# Reading an Interface: A Two-Helix Binder Against the YkuI C-Terminal Domain

The target is the YkuI C-terminal domain-containing protein from Halalkalibacter wakoensis; the sequence used may be one domain of it.

Target sequence: MESQFTLTNELTTQLKQTMKTISPDDTFDEMIRKVATDCDRYAFRIYVCDAEGFQQSSNAEKSQDNKWVLIEEGRFKNWSWRPYFLENIVRMNIEKRGFLSDLYTDIERDERIRTYSYPITDNLFLFLDIPYNYLFEQEGLL

The binder is a 63-residue miniprotein whose two helices both meet the target.

Starting design: SEEELKKLMEEYNELWEERREIIREVKKINPDDEEGQEKILEKAAKITGKYEKLVKELIEVLR

Modelled complex:
Amino acid sequence: MESQFTLTNELTTQLKQTMKTISPDDTFDEMIRKVATDCDRYAFRIYVCDAEGFQQSSNAEKSQDNKWVLIEEGRFKNWSWRPYFLENIVRMNIEKRGFLSDLYTDIERDERIRTYSYPITDNLFLFLDIPYNYLFEQEGLL
Amino acid sequence: SEEELKKLMEEYNELWEERREIIREVKKINPDDEEGQEKILEKAAKITGKYEKLVKELIEVLR
Repeated sequence: MESQFTLTNELTTQLKQTMKTISPDDTFDEMIRKVATDCDRYAFRIYVCDAEGFQQSSNAEKSQDNKWVLIEEGRFKNWSWRPYFLENIVRMNIEKRGFLSDLYTDIERDERIRTYSYPITDNLFLFLDIPYNYLFEQEGLL
Repeated sequence: SEEELKKLMEEYNELWEERREIIREVKKINPDDEEGQEKILEKAAKITGKYEKLVKELIEVLR
């Protein structure tokens, strides 16, 4: 069985359910806290960007204690330069569903990760960074 | 050098505008236009590759 296929389906299912719990009054930081709770087993970093990559939320990041913290400095970042970003934005606009990227190197950590992208609206997108070791099988793409 | 940096910043601005055009195009694409969808994905992949090269060059200039 394809592990990436299974992970993509699980994330899609979970995020559809989580989005039903998001209130119109929630800030993006409140939204990513709810996503962090529901996706705790999958992700270590969660953030929201517009289509041009300007971050609209803090970063939700797992600390060493496996607790989620919000890092406000993320609000001033642009993620459009990441390998997955433009292509996933394009694919999400075409297919109206979430996409899991191939493995790529996180420049700051020099570690391989994947990013799951999910369309909130036509111009707002959720991103979940997933550690390499979540999938125990090596991908043959990189 | 300042000349190399200026050139790279001009290339950056050009790539930025190309990305904005791709995003605008994809929002207008007809769901039944499979050829158009494929072409815009190819454009996105090319822009991503150019951007990755540009970032590497910028890092070298700024060291």

Every structure here is a computed model, and every verdict on binding comes from scoring such models, not from measurement.

In the starting model, helix 1 lays Y12 and W16 against the target's W81, while R19 hydrogen-bonds to S80 and R20 forms a salt bridge with the target's E52. Further along, I22 and I23 meet L86, and V26 sits among V90, N93 and I94. Helix 2 adds I40 and L41 over V90, A44 and I47 against L86, and Y51 on W81. So the site has a greasy helical stretch (L86, V90, I94) beside a more polar loop region around E52 and S80. This design is the first template.

## Round 1: A44F

A44, on helix 2, rests its small side chain against the target's L86. Does A44F give a better binder, a worse one, or an equivalent?

A far worse binder, by prediction. The model no longer settles on a trustworthy placement, so F44's contacts can't be read. Phenylalanine is much larger than alanine, and there is probably no room for it where the helix runs close to L86. The template stays as it was.

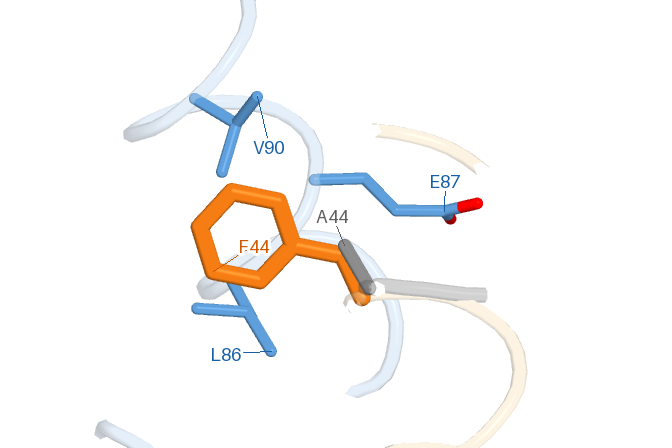
A44F laid onto the earlier design's pose, with the old side chain gray, the new one orange, and target residues L86, E87 and V90 blue. Here and below, any dashes link polar atoms that lie close in one sampled model; the text follows the consensus of the predictions, so the two can differ.

## Round 2: V26Y, K27Y and L41I

V26, on helix 1, nestles among V90, N93 and I94. Its neighbor K27 only grazes N93, D122 and N123. L41, on helix 2, covers V90, R91 and I94. Were the binder to carry all three substitutions, how would it fare against the template?

It is likely much worse, according to the model, which again finds no reliable pose. Two bulky tyrosines side by side may be too much for a closely fitted stretch of helix, though the three changes can't be separated here. The template is unchanged.

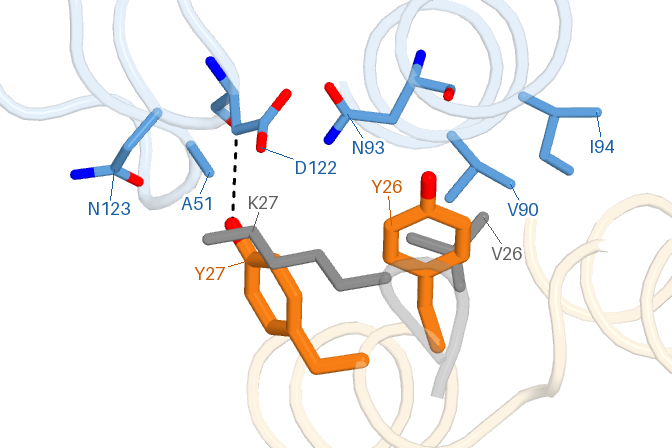
V26Y and K27Y near target residues A51, V90, N93, I94, D122 and N123.

## Round 3: R19L, I40V and Y51E

R19, on helix 1, hydrogen-bonds to S80 and lies along W81 and L86. On helix 2, I40 touches V90 and Y51 lies on W81. What do these three substitutions do to the binder's affinity for the target?

They lower it, the prediction says, and no dependable pose emerges. R19L removes a hydrogen-bonding group and Y51E swaps an aromatic ring for a charge, so lost polar and aromatic contacts are a plausible cause, without singling out either. The template carries on.

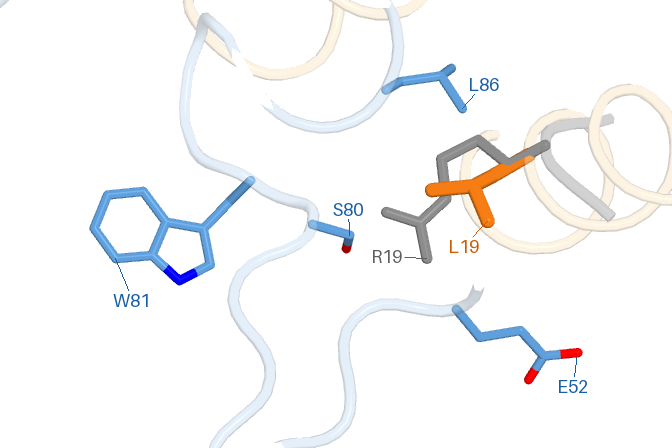
R19L beside target residues E52, S80, W81 and L86.

## Round 4: I40L, L41Q and Y51F

All three positions are on helix 2: I40 touches V90, L41 covers V90, R91 and I94, and Y51 lies on W81. Is this triple change better, worse, or equivalent?

Worse, as modelled. Q41 only skims the residues L41 covered, L40 and F51 hold no steady contact, and W16 on helix 1 loses its touch on the target's E52. A polar glutamine facing V90 and I94 probably hurts, but its share can't be isolated. The template stands.

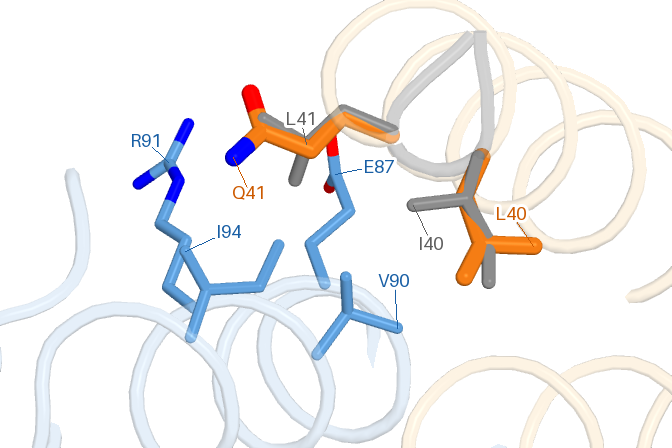
L41Q and I40L near target residues E87, V90, R91 and I94.

## Round 5: Y12N, R20D and L41I

On helix 1, Y12 lies on W81 and R20 pairs with the target's E52. On helix 2, L41 covers V90, R91 and I94. Were the binder to carry these substitutions, how would it compare with the template?

It is expected to be on par. N12 and D20 lose their steady contacts, and W16 and I22 lose some of theirs. I41 keeps V90 and R91, while A45 now reaches E87 and I47 reaches W81. The new contacts may offset the lost ones. With no predicted gain, the template is kept.

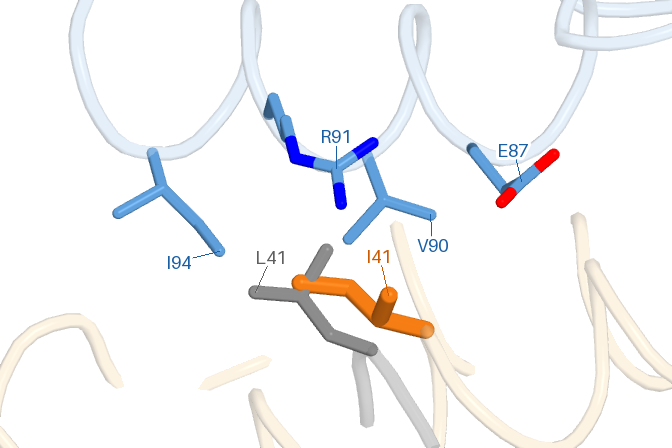
L41I near target residues E87, V90, R91 and I94.

## Round 6: R19Y, Q37K and E52M

R19 makes its hydrogen bonds to S80 and touches W81 and L86. On helix 2, Q37 rests on I94, and the binder's own E52 just grazes P83. What does this trio do to affinity?

It raises it, by prediction. Y19 now hydrogen-bonds to the backbone of the target's A51 while lying on S80 and L86. K37 still rests on I94, and M52 settles on P83. Tyrosine can combine a hydrogen bond with broad nonpolar contact, and methionine suits a proline better than a charge does; either could contribute. All three substitutions enter the template.

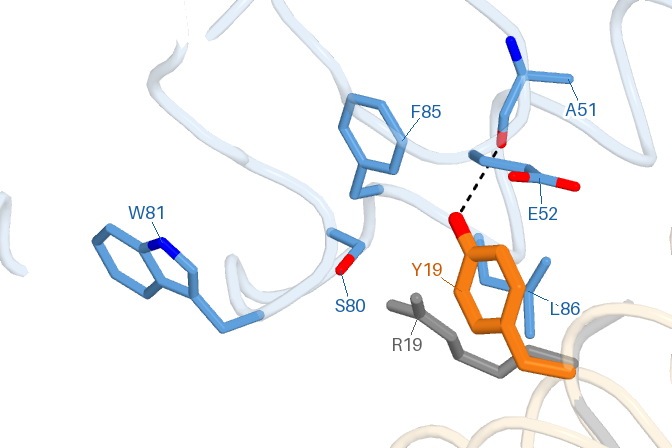
R19Y beside target residues A51, E52, S80, W81, F85 and L86.

## Round 7: Y51F and M52E

In the new template, Y51 hydrogen-bonds to S80 and lies on S80 and W81, while M52 covers P83. Does changing both give a better binder, a worse one, or an equivalent?

An equivalent one, as predicted, even though neither F51 nor E52 keeps a steady contact. The contacts alone would suggest a loss, and they don't explain why none appears. The template is retained.

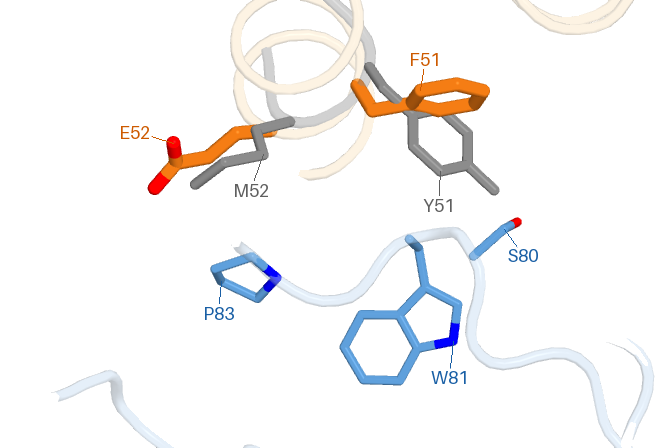
Y51F and M52E near target residues S80, W81 and P83.

## Round 8: L41I and M52W

L41 covers V90, R91 and I94; M52 covers P83. Were both substituted, how would the binder fare against the template?

Likely about the same, the model suggests. W52 spreads over W81, R82, P83 and I107, and I40 picks up V90, while I41 lets V90 go. A large aromatic ring finds more to touch, yet the extra contact brings no predicted gain. The template doesn't change.

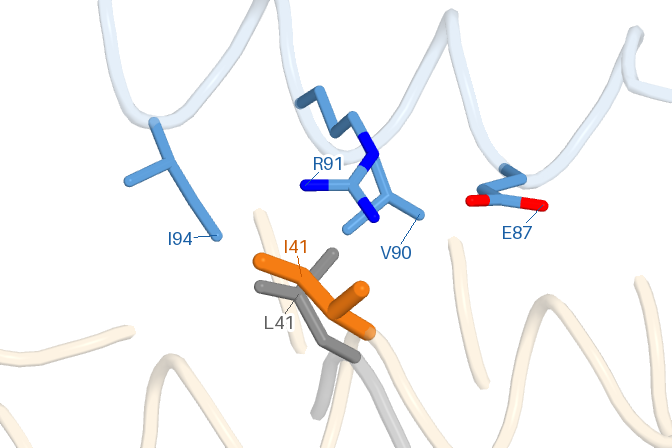
L41I near target residues E87, V90, R91 and I94.

## Round 9: Y19K, A44M and A45G

Y19 bonds to A51's backbone and lies on S80 and L86. On helix 2, A44 touches L86 and E87, and A45 barely meets E87. What happens to affinity with all three changed?

It drops sharply in the prediction, and the pose can't be trusted. A longer side chain at 44 may crowd L86, and glycine tends to loosen a helix; the round can't tell these from the loss of Y19. The template remains.

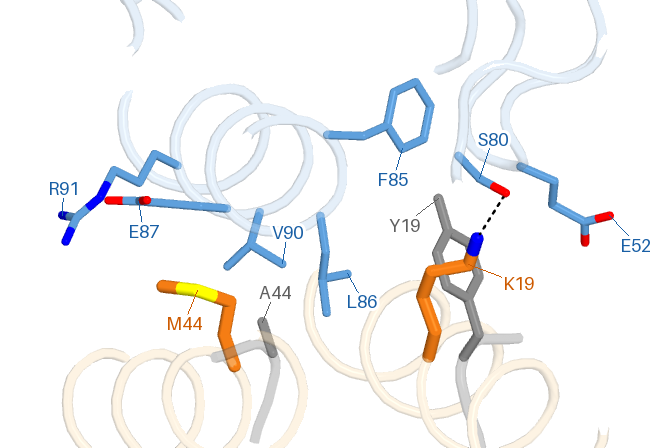
Y19K and A44M near target residues E52, S80, F85, L86, E87, V90 and R91.

## Round 10: V26D, L41V and A45G

V26 sits among V90, N93 and I94, L41 covers V90, R91 and I94, and A45 lightly meets E87. Is the triple variant better, worse, or equivalent?

Far worse, by prediction, again without a believable pose. Putting a negative charge where V26 met nonpolar V90 and I94 is a likely contributor, though the other two changes came with it. The template holds.

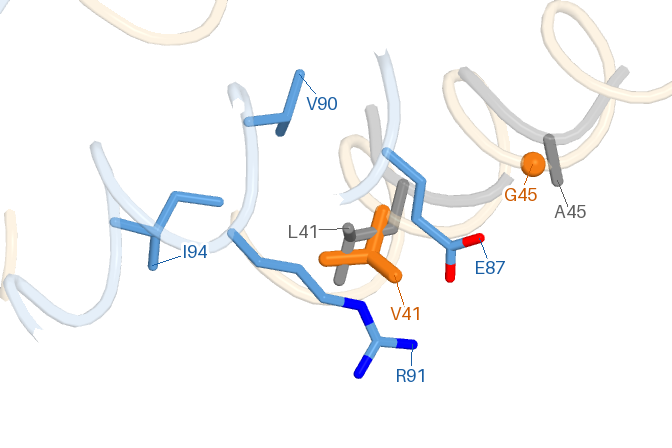
L41V and A45G near target residues E87, V90, R91 and I94.

## Round 11: Y19R, L41K and M52Y

Y19 bonds to A51's backbone, L41 covers V90, R91 and I94, and M52 covers P83. Were the binder to carry these three, how would it compare with the template?

It is likely worse, as modelled. R19 regains the hydrogen bonds to S80, Y52 stays on P83, and K41 gains a salt bridge with the target's E95 but keeps only I94 of its former contacts. The new charge pair may not repay the lost nonpolar contact. The template is untouched.

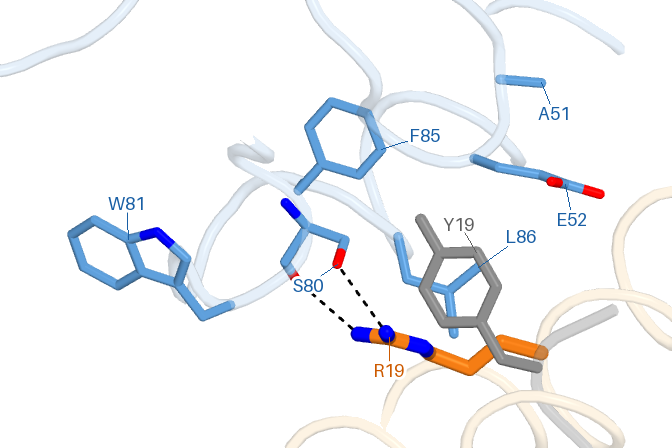
Y19R beside target residues A51, E52, S80, W81, F85 and L86.

## Round 12: K37Q

K37, on helix 2, rests on I94. What does returning it to glutamine do to affinity?

Nothing meaningful, the prediction says. Q37 rests on I94 just as K37 did; elsewhere I40 gains V90 and R20 loses its salt bridge with the target's E52. Both side chains are long enough to lie along I94, which may be all this position asks. K37 stays in the template.

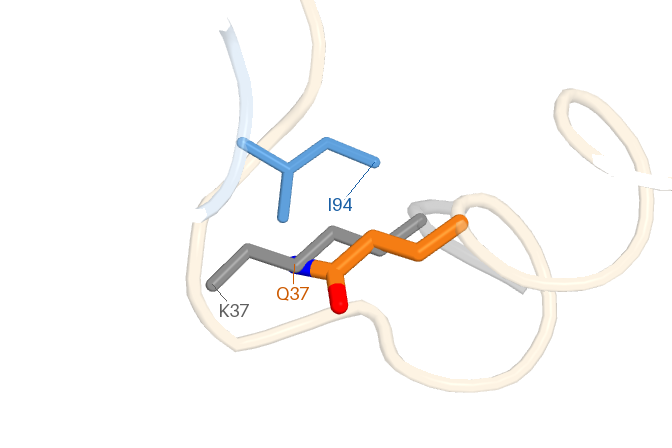
K37Q beside target residue I94.

## Round 13: I40L

I40, on helix 2, only brushes V90 and I94. Does leucine here make a better binder, a worse one, or an equivalent?

A better one, by prediction. Yet L40 still only brushes V90, and M52 loses its contact with P83, so the contacts don't account for the gain. I40L joins the template.

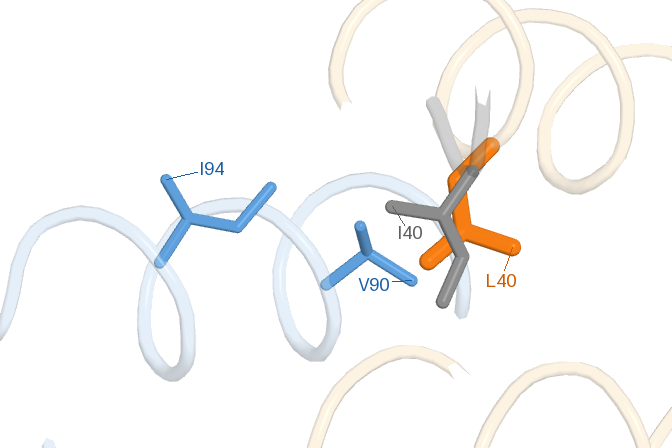
I40L near target residues V90 and I94.

## Round 14: L41F

L41 now covers V90 and R91. Were it phenylalanine, how would the binder fare against the template?

Likely worse, in the model's view, although F41 touches the same two residues. The bulkier, more rigid ring may simply fit less well there. L41 stays in the template.

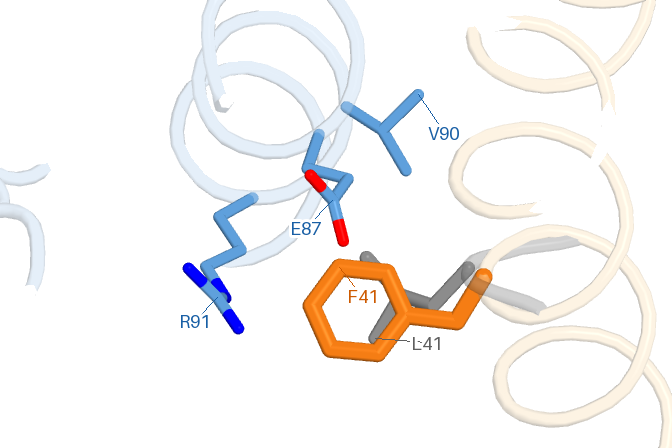
L41F near target residues E87, V90 and R91.

## Round 15: W16Y and I22V

Both are on helix 1: W16 lies against the target's E52, and I22 against L86. What does the pair do to affinity?

It raises it, as predicted. Y16 hydrogen-bonds to E52, including its backbone, and to N78, and touches S80. V22 keeps L86. Elsewhere Y19 reaches F85, T48 bonds to E87 and V55 meets W81, while I23 lets A51 go. Tyrosine's hydroxyl suits these polar neighbors, a likely but unisolated source of the gain. Both substitutions enter the template.

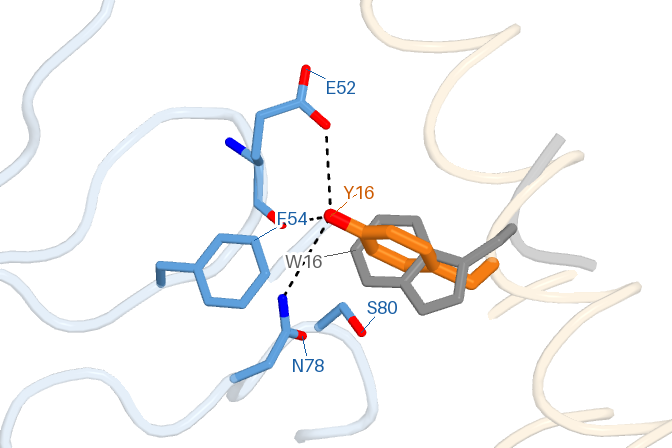
W16Y beside target residues E52, F54, N78 and S80.

## Round 16: R20K

R20, on helix 1, forms a salt bridge with the target's E52. Is lysine here better, worse, or equivalent?

Equivalent, by prediction. K20 holds no steady contact, but Y12 settles on W81, which may make up the difference. R20 is kept.

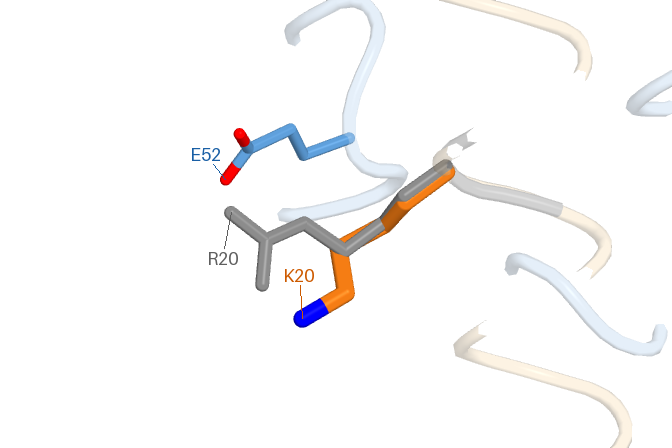
R20K beside target residue E52.

## The overall best

The best design is the template from round 15, which carries R19Y, Q37K, E52M, I40L, W16Y and I22V. It is predicted to bind far better than the starting design, with a confidently modelled interface.

Final design: SEEELKKLMEEYNELYEEYREVIREVKKINPDDEEGKEKLLEKAAKITGKYMKLVKELIEVLR

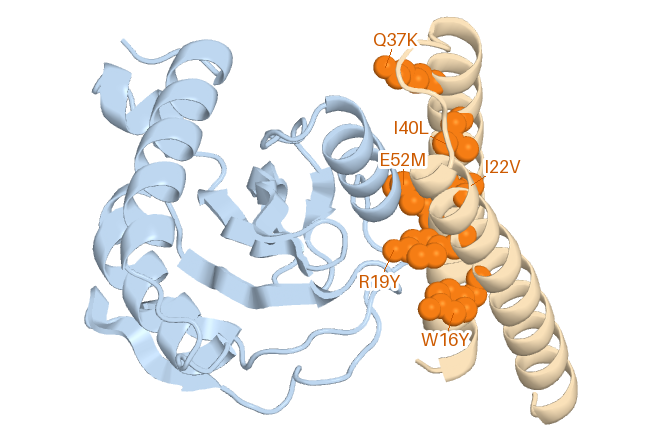
The whole final complex, with the target pale blue, the binder pale orange, and the side chains that differ from the start as orange spheres.

## What this target wants from a binder

Along L86, V90 and I94, the predictions favor nonpolar side chains of fitted size. At 41, leucine serves well: phenylalanine alone is worse, and glutamine and lysine appear only in losing combinations, while isoleucine twice sits in variants that hold level. At 40, leucine helps on the later template. V22 and V26 suit the same surface; tyrosine or aspartate at 26 appears only in failures, never alone. Position 44 should stay small: phenylalanine by itself is ruinous, and methionine fares badly in company. Glycine at 45 is also best avoided, with the same doubt.

Around A51, E52, N78 and S80, tyrosines at 16 and 19 look best, pairing hydrogen bonds with contact, though both arrived alongside other changes. Y51 bonds to S80 and lies on W81, but phenylalanine there is tolerated in one pairing.

Other positions are forgiving. R20's salt bridge appears dispensable, 37 accepts lysine or glutamine, and 52 tolerates several side chains. The broader lesson is that more contacts don't guarantee a better prediction: fit matters as much as reach.